The binder covers a patch of a winged helix-turn-helix domain-containing protein from Pseudomonadota, running from one face of a helix across short strands and their neighbouring loops. Every structure and every effect on binding described here is computed, not measured.

The target sequence: MAATGFRFEGFHLDPGNRRLTCNGAPVELNARYLDALLLLVREPGQLVPKDRFMGEVWRGIPVTDEALTQCIRTLRRQLGDDATSPRFIETVPKHGYRFIAAVRPEHQNTHPSPLAGLL

The starting design, a 78-residue minibinder: MELSEEEIAKIIIARLMRELDKIMEEFKAKGYYDKEEVEDRLDNVLDLAMYYLEEEEYRKIIEKIKEFLNELERLYLQ

Co-folded model of the target and the binder:
Amino acid sequence: MAATGFRFEGFHLDPGNRRLTCNGAPVELNARYLDALLLLVREPGQLVPKDRFMGEVWRGIPVTDEALTQCIRTLRRQLGDDATSPRFIETVPKHGYRFIAAVRPEHQNTHPSPLAGLL
Amino acid sequence: MELSEEEIAKIIIARLMRELDKIMEEFKAKGYYDKEEVEDRLDNVLDLAMYYLEEEEYRKIIEKIKEFLNELERLYLQ
């Protein structure tokens, strides 16, 4: 069952409405950076390689490696994160980035189905 | 033609050390610093480190930066 949102610390990421909030207040992110954050939070604890960001966020637009590092720098700032003591985004040198905060996916309410479970 | 991993690491470390020296000289001349500006300047080095250094060398860069920022803050608060 696909998640309808993600919660981590005081943040709530709503992919359907393209919205990030912190303790209920909107957090400004452009659409491209929101997509990068989604890549990270959908697979918490897993490496997201540089090429995956380039392919899925910039979708073949010829940008430099600096586009990704500026994106991550912006995400860290909006999350109140710190590259030297990360709480949310960990750098995996040479390879990419990993989301290291605990993520609680949100799901729609249980449907009337004997096989449906909440996880 | 192609630089080795060790040569690249030395270049990045040298760039870090030059940036740290510049930041400290500026602080000593002005008596203050802008934390966000300093972090942005060091992030430029961290971006290079992310692309070229193995985890052990990257971690050493991180620790050096943390030590420097703590020292800078300590001197400022004196």
């Amino acid at each position: 069952m696909a998640a309808t949102g993600f919660r981590f610390e005081g943040f709530h990421l709503d992919p359907g409405n393209r919205r990030l909030t912190c303790n209920g207040a909107p957090v400004e992110l452009n659409a491209r950076y929101l997509d990068a954050l989604l890549l990270l939070v959908r697979e918490p604890g897993q490496l997201v390689p540089k090429d995956r960001f380039m392919g899925e966020v910039w979708r073949g637009i010829p940008v430099t490696d600096e586009a990704l590092t500026q994106c991550i720098r912006t995400l860290r700032r909006q999350l109140g994160d710190d590259a030297t003591s990360p709480r949310f985004i960990e750098t995996v040198p040479k390879h990419g980035y990993r989301f290291i905060a605990a993520v609680r996916p949100e799901h729609q309410n249980t449907h009337p189905s004997p096989l449906a479970g909440l996880l | 033609m192609e630089l080795s991993e060790e040569e690249i690491a030395k270049i990045i470390i040298a760039r870090l050390m030059r940036e740290l020296d510049k930041i400290m000289e500026e602080f000593k001349a002005k008596g203050y610093y802008d934390k966000e500006e300093v972090e942005d300047r060091l992030d430029n080095v961290l971006d290079l480190a992310m692309y070229y250094l193995e985890e052990e060398e990257y971690r050493k860069i991180i620790e050096k930066i943390k030590e420097f920022l703590n020292e800078l803050e300590r001197l400022y608060l004196q």

At the outset, the binder's second helix lies against the target's T69, R73 and R77, with binder M50 reaching toward the strands. The following loop and third helix meet target K94, P93, T91 and T84. Each round makes one or more substitutions in the binder and compares the result with the current lead, initially the starting design.

## Round 1: Position 62

Q: What's I62V likely to do to binding?

A: Likely nothing. Binder I62, in the third helix, packs against target T84, and valine keeps that contact despite being a carbon shorter. Elsewhere, binder E54 gains packing on target K94, while binder D43 stops packing on target R73. The starting design remains the current lead.

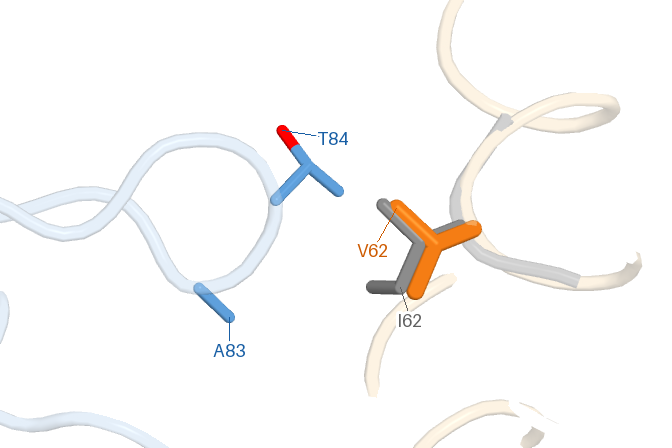
I62V beside target A83 and T84, with the old side chain in gray, the new one in orange and target residues in blue. In every panel, a dashed line is a polar contact in that particular model; the text follows the consensus of the predictions, so the two can differ.

## Round 2: Position 62 again

Q: With I62M, would the binder hold the target more firmly?

A: No, less firmly, the prediction says. Isoleucine rests on target T84, but the methionine variant cannot be placed on the target with confidence. Both side chains are hydrophobic, so the compact, branched shape shared by isoleucine and valine may be what matters. The substitution is dropped.

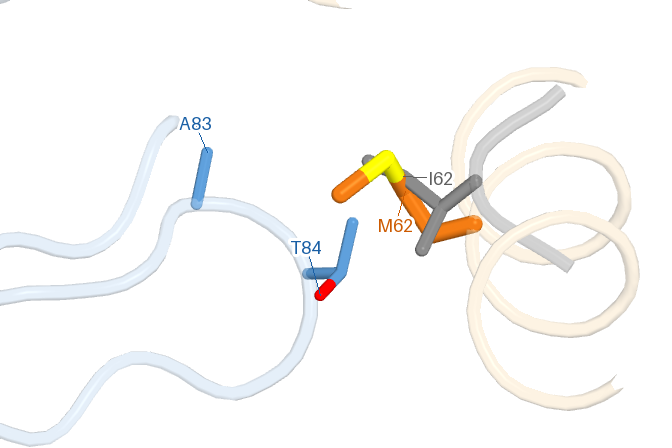
I62M with target A83 and T84.

## Round 3: Position 55

Q: Does E55Y reduce how well the binder holds on?

A: Yes, the predicted hold is reduced. Binder E55, at the start of the third helix, only grazes target P93, and the tyrosine variant has no reliable binding pose. So faint a contact does not explain the loss. The current lead keeps its glutamate.

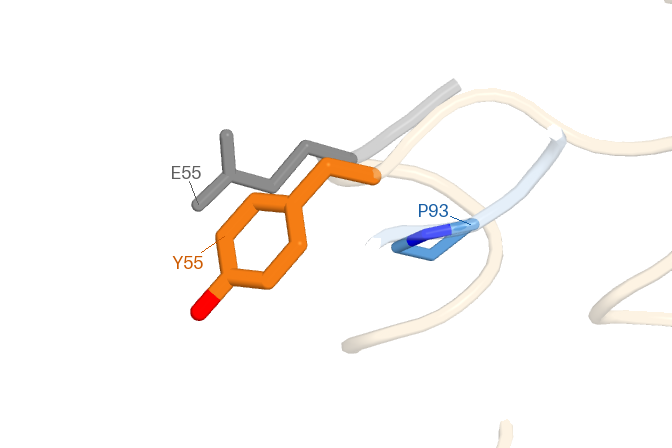
E55Y next to target P93.

## Round 4: Position 54

Q: What does E54L do to affinity for the target?

A: It reduces the computed affinity. Binder E54 sits in the loop between the second and third helices and forms a salt bridge with target K94. Leucine has no charge to offer the lysine, a plausible reason why this variant finds no convincing pose. It is set aside.

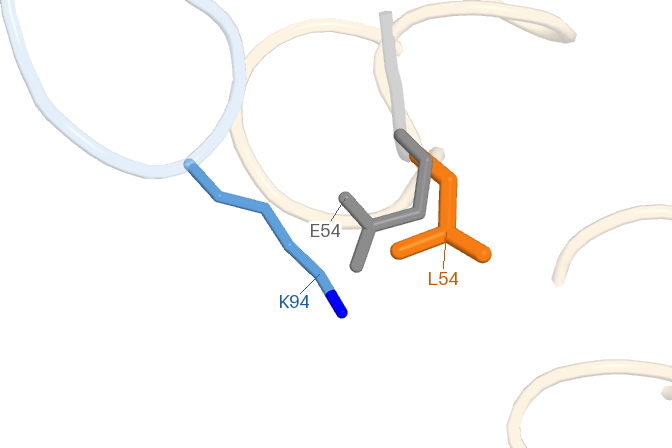
E54L and target K94.

## Round 5: Positions 53 and 54

Q: Tighter or looser binding after L53I+E54G?

A: Looser, as modelled. Binder L53, in the same loop, just brushes target P93 and K94. Glycine at 54 removes the salt bridge to that lysine and may make the loop floppier. The pose becomes uncertain, which fits the previous round, although the isoleucine could contribute too. Neither is kept.

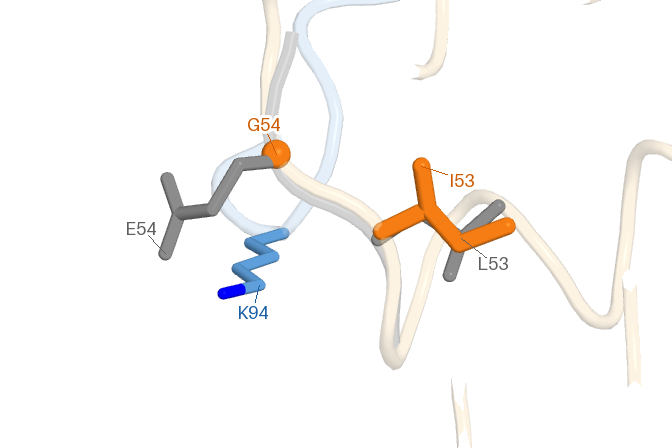
L53I+E54G near target K94.

## Round 6: Position 58

Q: What's Y58I likely to do to binding?

A: Likely diminish it. Binder Y58 extends from the third helix to pack against target T91 and P93. Flat aromatic rings often sit well against proline, and the shorter isoleucine probably cannot cover the same surface. No dependable pose emerges, and tyrosine stays.

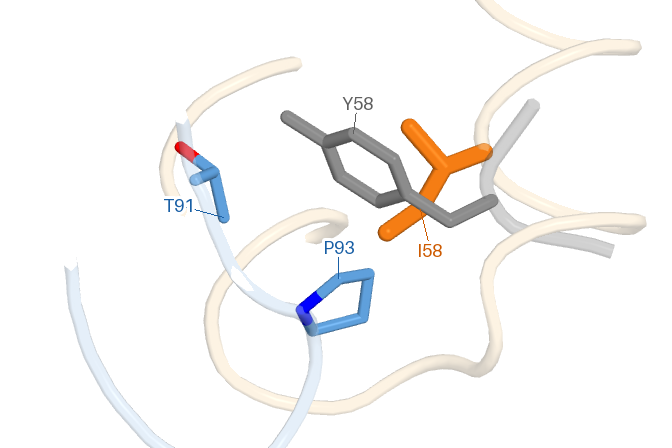
Y58I facing target T91 and P93.

## Round 7: Position 66

Q: Had the binder carried K66S, would it hold on more firmly?

A: No, a weaker hold is predicted. Binder K66, farther along the third helix, packs on target T84. Lysine has a long hydrocarbon stem as well as a charge, and serine may simply be too short to replace it. The variant's placement is unclear, and the starting design is still the current lead.

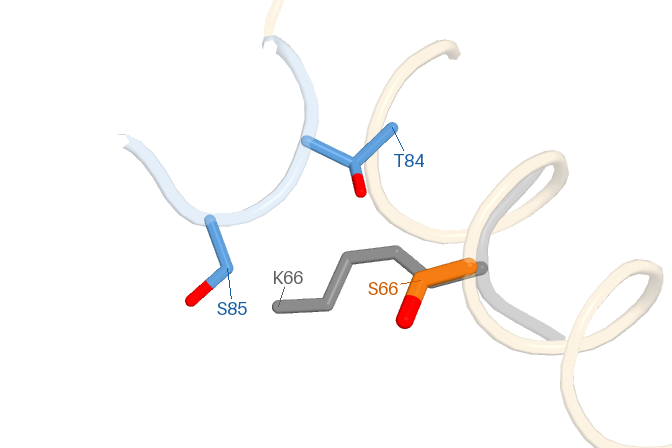
K66S alongside target T84 and S85.

## Round 8: Position 68

Q: Does F68L reduce how well the binder holds on?

A: No, the modelled hold becomes firmer. Neither phenylalanine nor leucine at this third-helix position touches the target consistently, so the effect is presumably indirect, perhaps through how the binder's helices settle together.

Binder E54 now packs on target K94, and binder I65 on target T84. Meanwhile, binder N44 loses its hydrogen bond to target R73, and binder Y51 its packing on target K50. These mixed changes offer no clear explanation. The F68L design becomes the current lead.

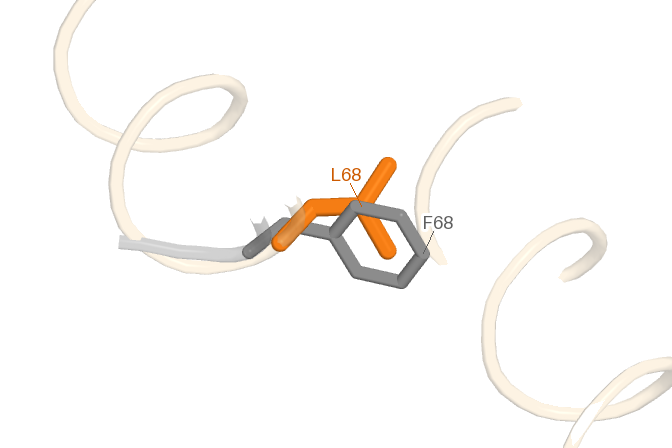
F68L, with no target residue close enough to be drawn.

## Round 9: Position 43

Q: What does D43Q do to affinity?

A: It leaves predicted affinity about where it was. Binder D43, in the second helix, packs against target R73 and forms a salt bridge with it. Neutral glutamine keeps only the packing. Binder N44 regains its hydrogen bond to that arginine, while binder D47 loses one to target T69. D47 still pairs with the arginine, which may make the charge at 43 dispensable. The current lead is unchanged.

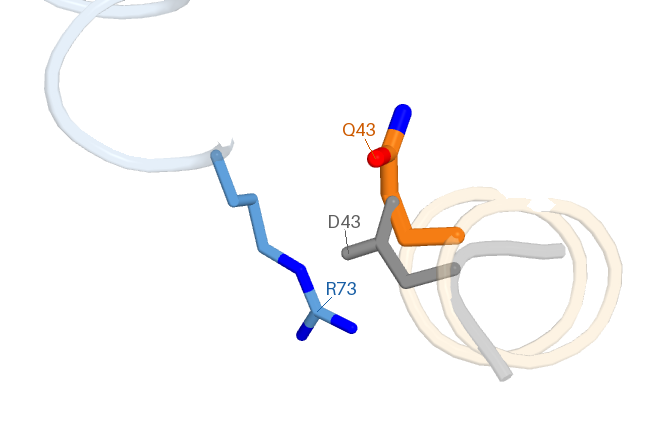
D43Q against target R73.

## Round 10: Positions 54 and 62

Q: Tighter or looser binding after E54Q+I62N?

A: Looser, by the prediction. Glutamine removes the charge that binder E54 offers target K94, and asparagine puts a polar group where binder I62 packs on target T84. Either could account for the loss of a trustworthy pose, and this pair cannot separate them. Both are discarded.

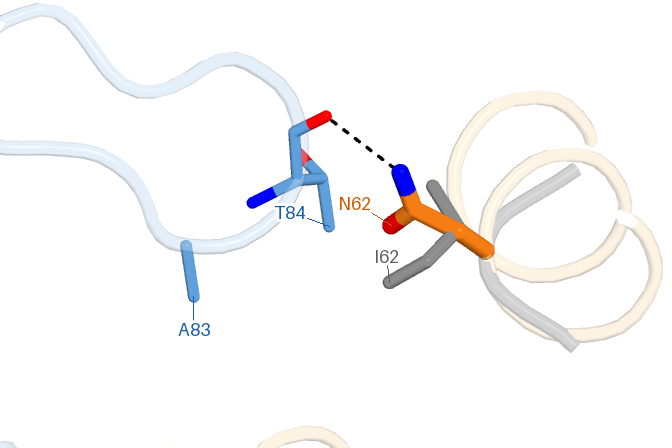
I62N with target A83 and T84.

## Round 11: Positions 55 and 58

Q: What's E55K+Y58F likely to do to binding?

A: Likely diminish it a great deal. Lysine reverses the charge at binder position 55, on the fringe of target P93. Phenylalanine keeps the ring that lies on target T91 and P93 but lacks the hydroxyl. The variant has no secure pose. A new positive charge near an already basic target surface could be responsible, as could the missing hydroxyl. The pair is not carried forward.

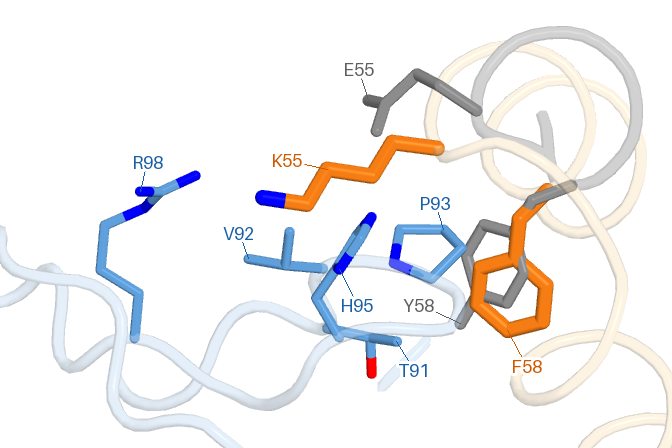
E55K+Y58F, laid onto the earlier design's pose, with target T91, V92, P93, H95 and R98.

## Round 12: Position 58 again

Q: Would the binder hold more firmly with Y58V?

A: No, it is expected to hold far less firmly. Valine is smaller even than the isoleucine of round 6, and again the binder cannot be positioned reliably. Together, these single substitutions suggest that target T91 and P93 call for tyrosine's reach and broad face. The F68L design remains the current lead.

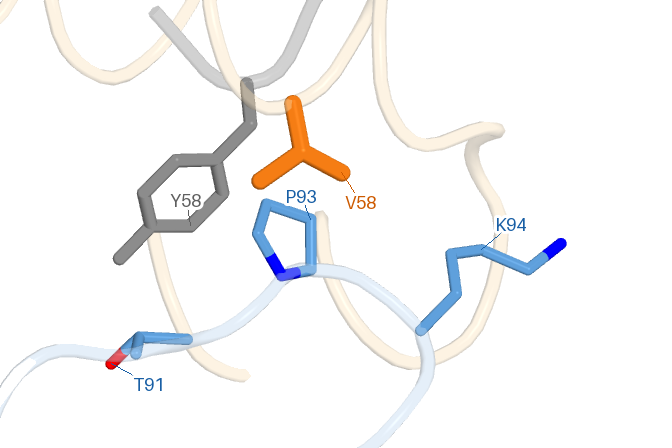
Y58V near target T91, P93 and K94.

## Round 13: Positions 44 and 51

Q: Does N44D+Y51I reduce how well the binder holds on?

A: No, the predicted hold becomes much firmer. Both positions lie in the binder's second helix. N44 has no stable target contact in the current lead, whereas aspartate, similar in size but negative, forms a salt bridge with target R73. Binder D43 also gains a backbone hydrogen bond with that arginine.

Binder Y51 hydrogen-bonds to the backbone of target D65 and E66 and packs on target D65 and T69. Isoleucine gives up the hydrogen bonds but packs against all three residues. Better charge pairing, a snugger fit or both could explain the gain, since neither substitution is tested alone. Both join F68L in the current lead.

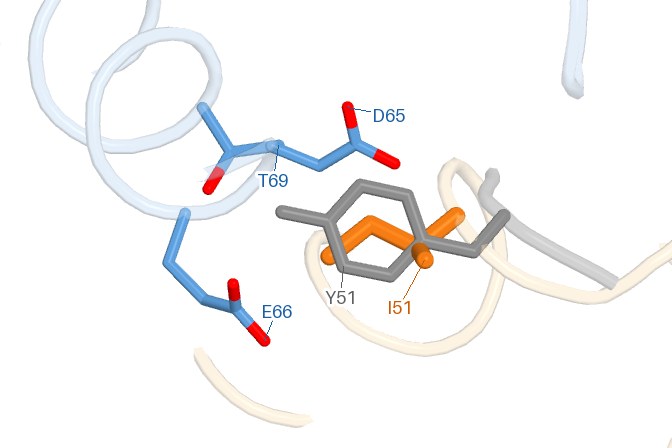
Y51I against target D65, E66 and T69.

## Round 14: Position 32

Q: What does Y32A do to affinity?

A: It leaves the computed affinity essentially alone. Binder position 32 is in the loop before the second helix, and neither tyrosine nor alanine makes lasting contact with the target, which probably explains the tolerance. With nothing gained, the current lead keeps tyrosine.

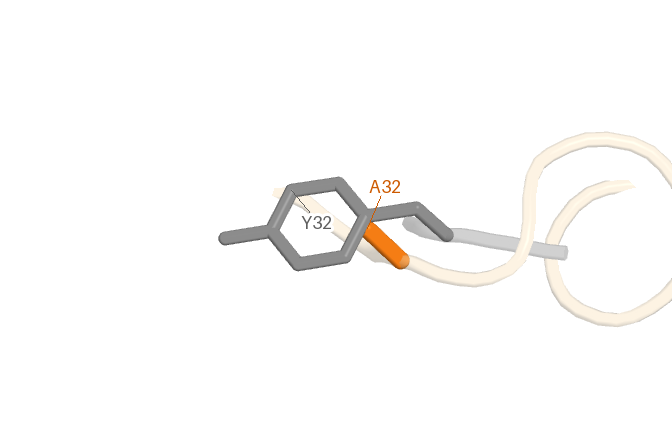
Y32A, with no target residue within drawing distance.

## Round 15: Positions 50 and 53

Q: Tighter or looser binding after M50W+L53M?

A: Much looser, in the model. Binder M50 nestles among target K50, T91, G96 and Y97, and its backbone hydrogen-bonds to that of target K94. Binder L53 only skims the target. With both replaced, no credible pose is found. Rigid, bulky tryptophan may not fit where flexible methionine does, though L53M cannot be cleared. Neither is adopted.

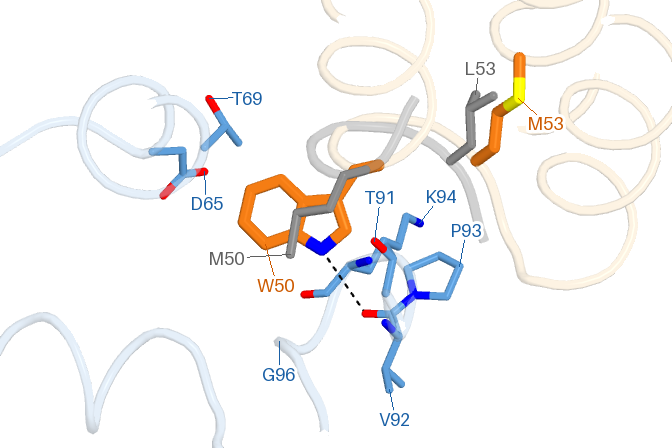
M50W+L53M amid target D65, T69, T91, V92, P93, K94 and G96.

## Round 16: Back to position 62

Q: What's I62Q likely to do to binding?

A: Likely diminish it. Glutamine trades isoleucine's packing on target T84 for hydrogen bonds to the backbone of target A83 and T84, and binder L46 picks up packing on A83. New hydrogen bonds need not be a net gain, since polar groups must shed water to form them. As with methionine, losing the compact, branched shape may be the cost. Isoleucine stays.

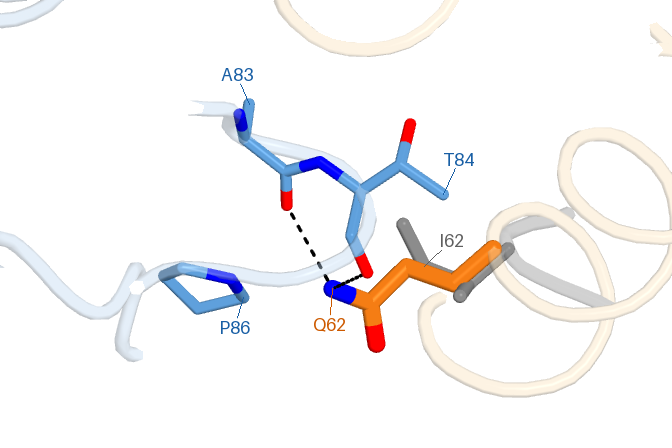
I62Q beside target A83, T84 and P86.

## Round 17: Position 69

Q: Had the binder carried L69K, would it hold on more firmly?

A: Yes, more firmly, according to the prediction. Binder L69, in the third helix, makes no regular contact with the target. The longer, positively charged lysine forms a salt bridge with target D82 and a hydrogen bond to target T84, which probably accounts for the improvement. It joins the current lead.

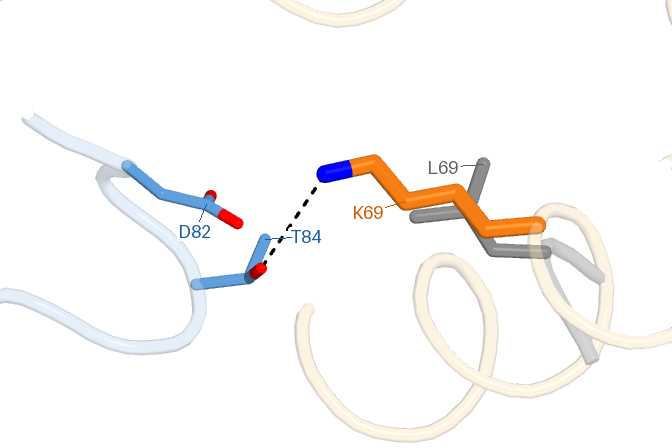
L69K with target D82 and T84.

## What this target wants

The best design overall carries N44D+Y51I+F68L+L69K. It is predicted to bind far better than the starting design, with a confidently modelled interface.

Its sequence: MELSEEEIAKIIIARLMRELDKIMEEFKAKGYYDKEEVEDRLDDVLDLAMIYLEEEEYRKIIEKIKELKNELERLYLQ

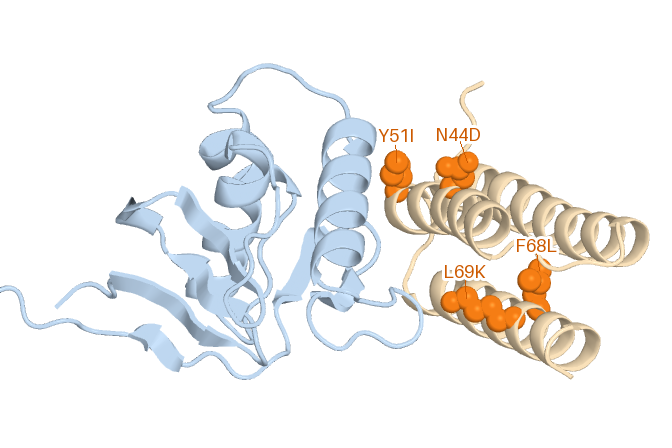
The whole final complex, with the target in pale blue, the binder in pale orange and side chains that differ from the start as orange spheres.

The predictions favor matching charge locally. Binder D40, D43, D44 and D47 face target R73 and R77, although 43 tolerates glutamine. Binder E5 and E54 pair with target K94, and every variant lacking the acid at 54 fares worse. At target D82 the preference reverses, favoring lysine at binder position 69.

Between those charges, the models favor well-fitted packing: binder M50 against the strands, I51 on the target helix, Y58 over target T91 and P93, and L46, I62, I65 and K66 around target T84. Position 62 does best with a compact, branched hydrophobic side chain, and leucine at 68 seems to help indirectly. D44 and I51 are supported only as a pair.

The predictions argue against shrinking binder Y58 or K66, putting methionine or glutamine at 62, or placing tyrosine at 55. Tryptophan at 50 and lysine at 55 also deserve caution, though each is tested only alongside another substitution.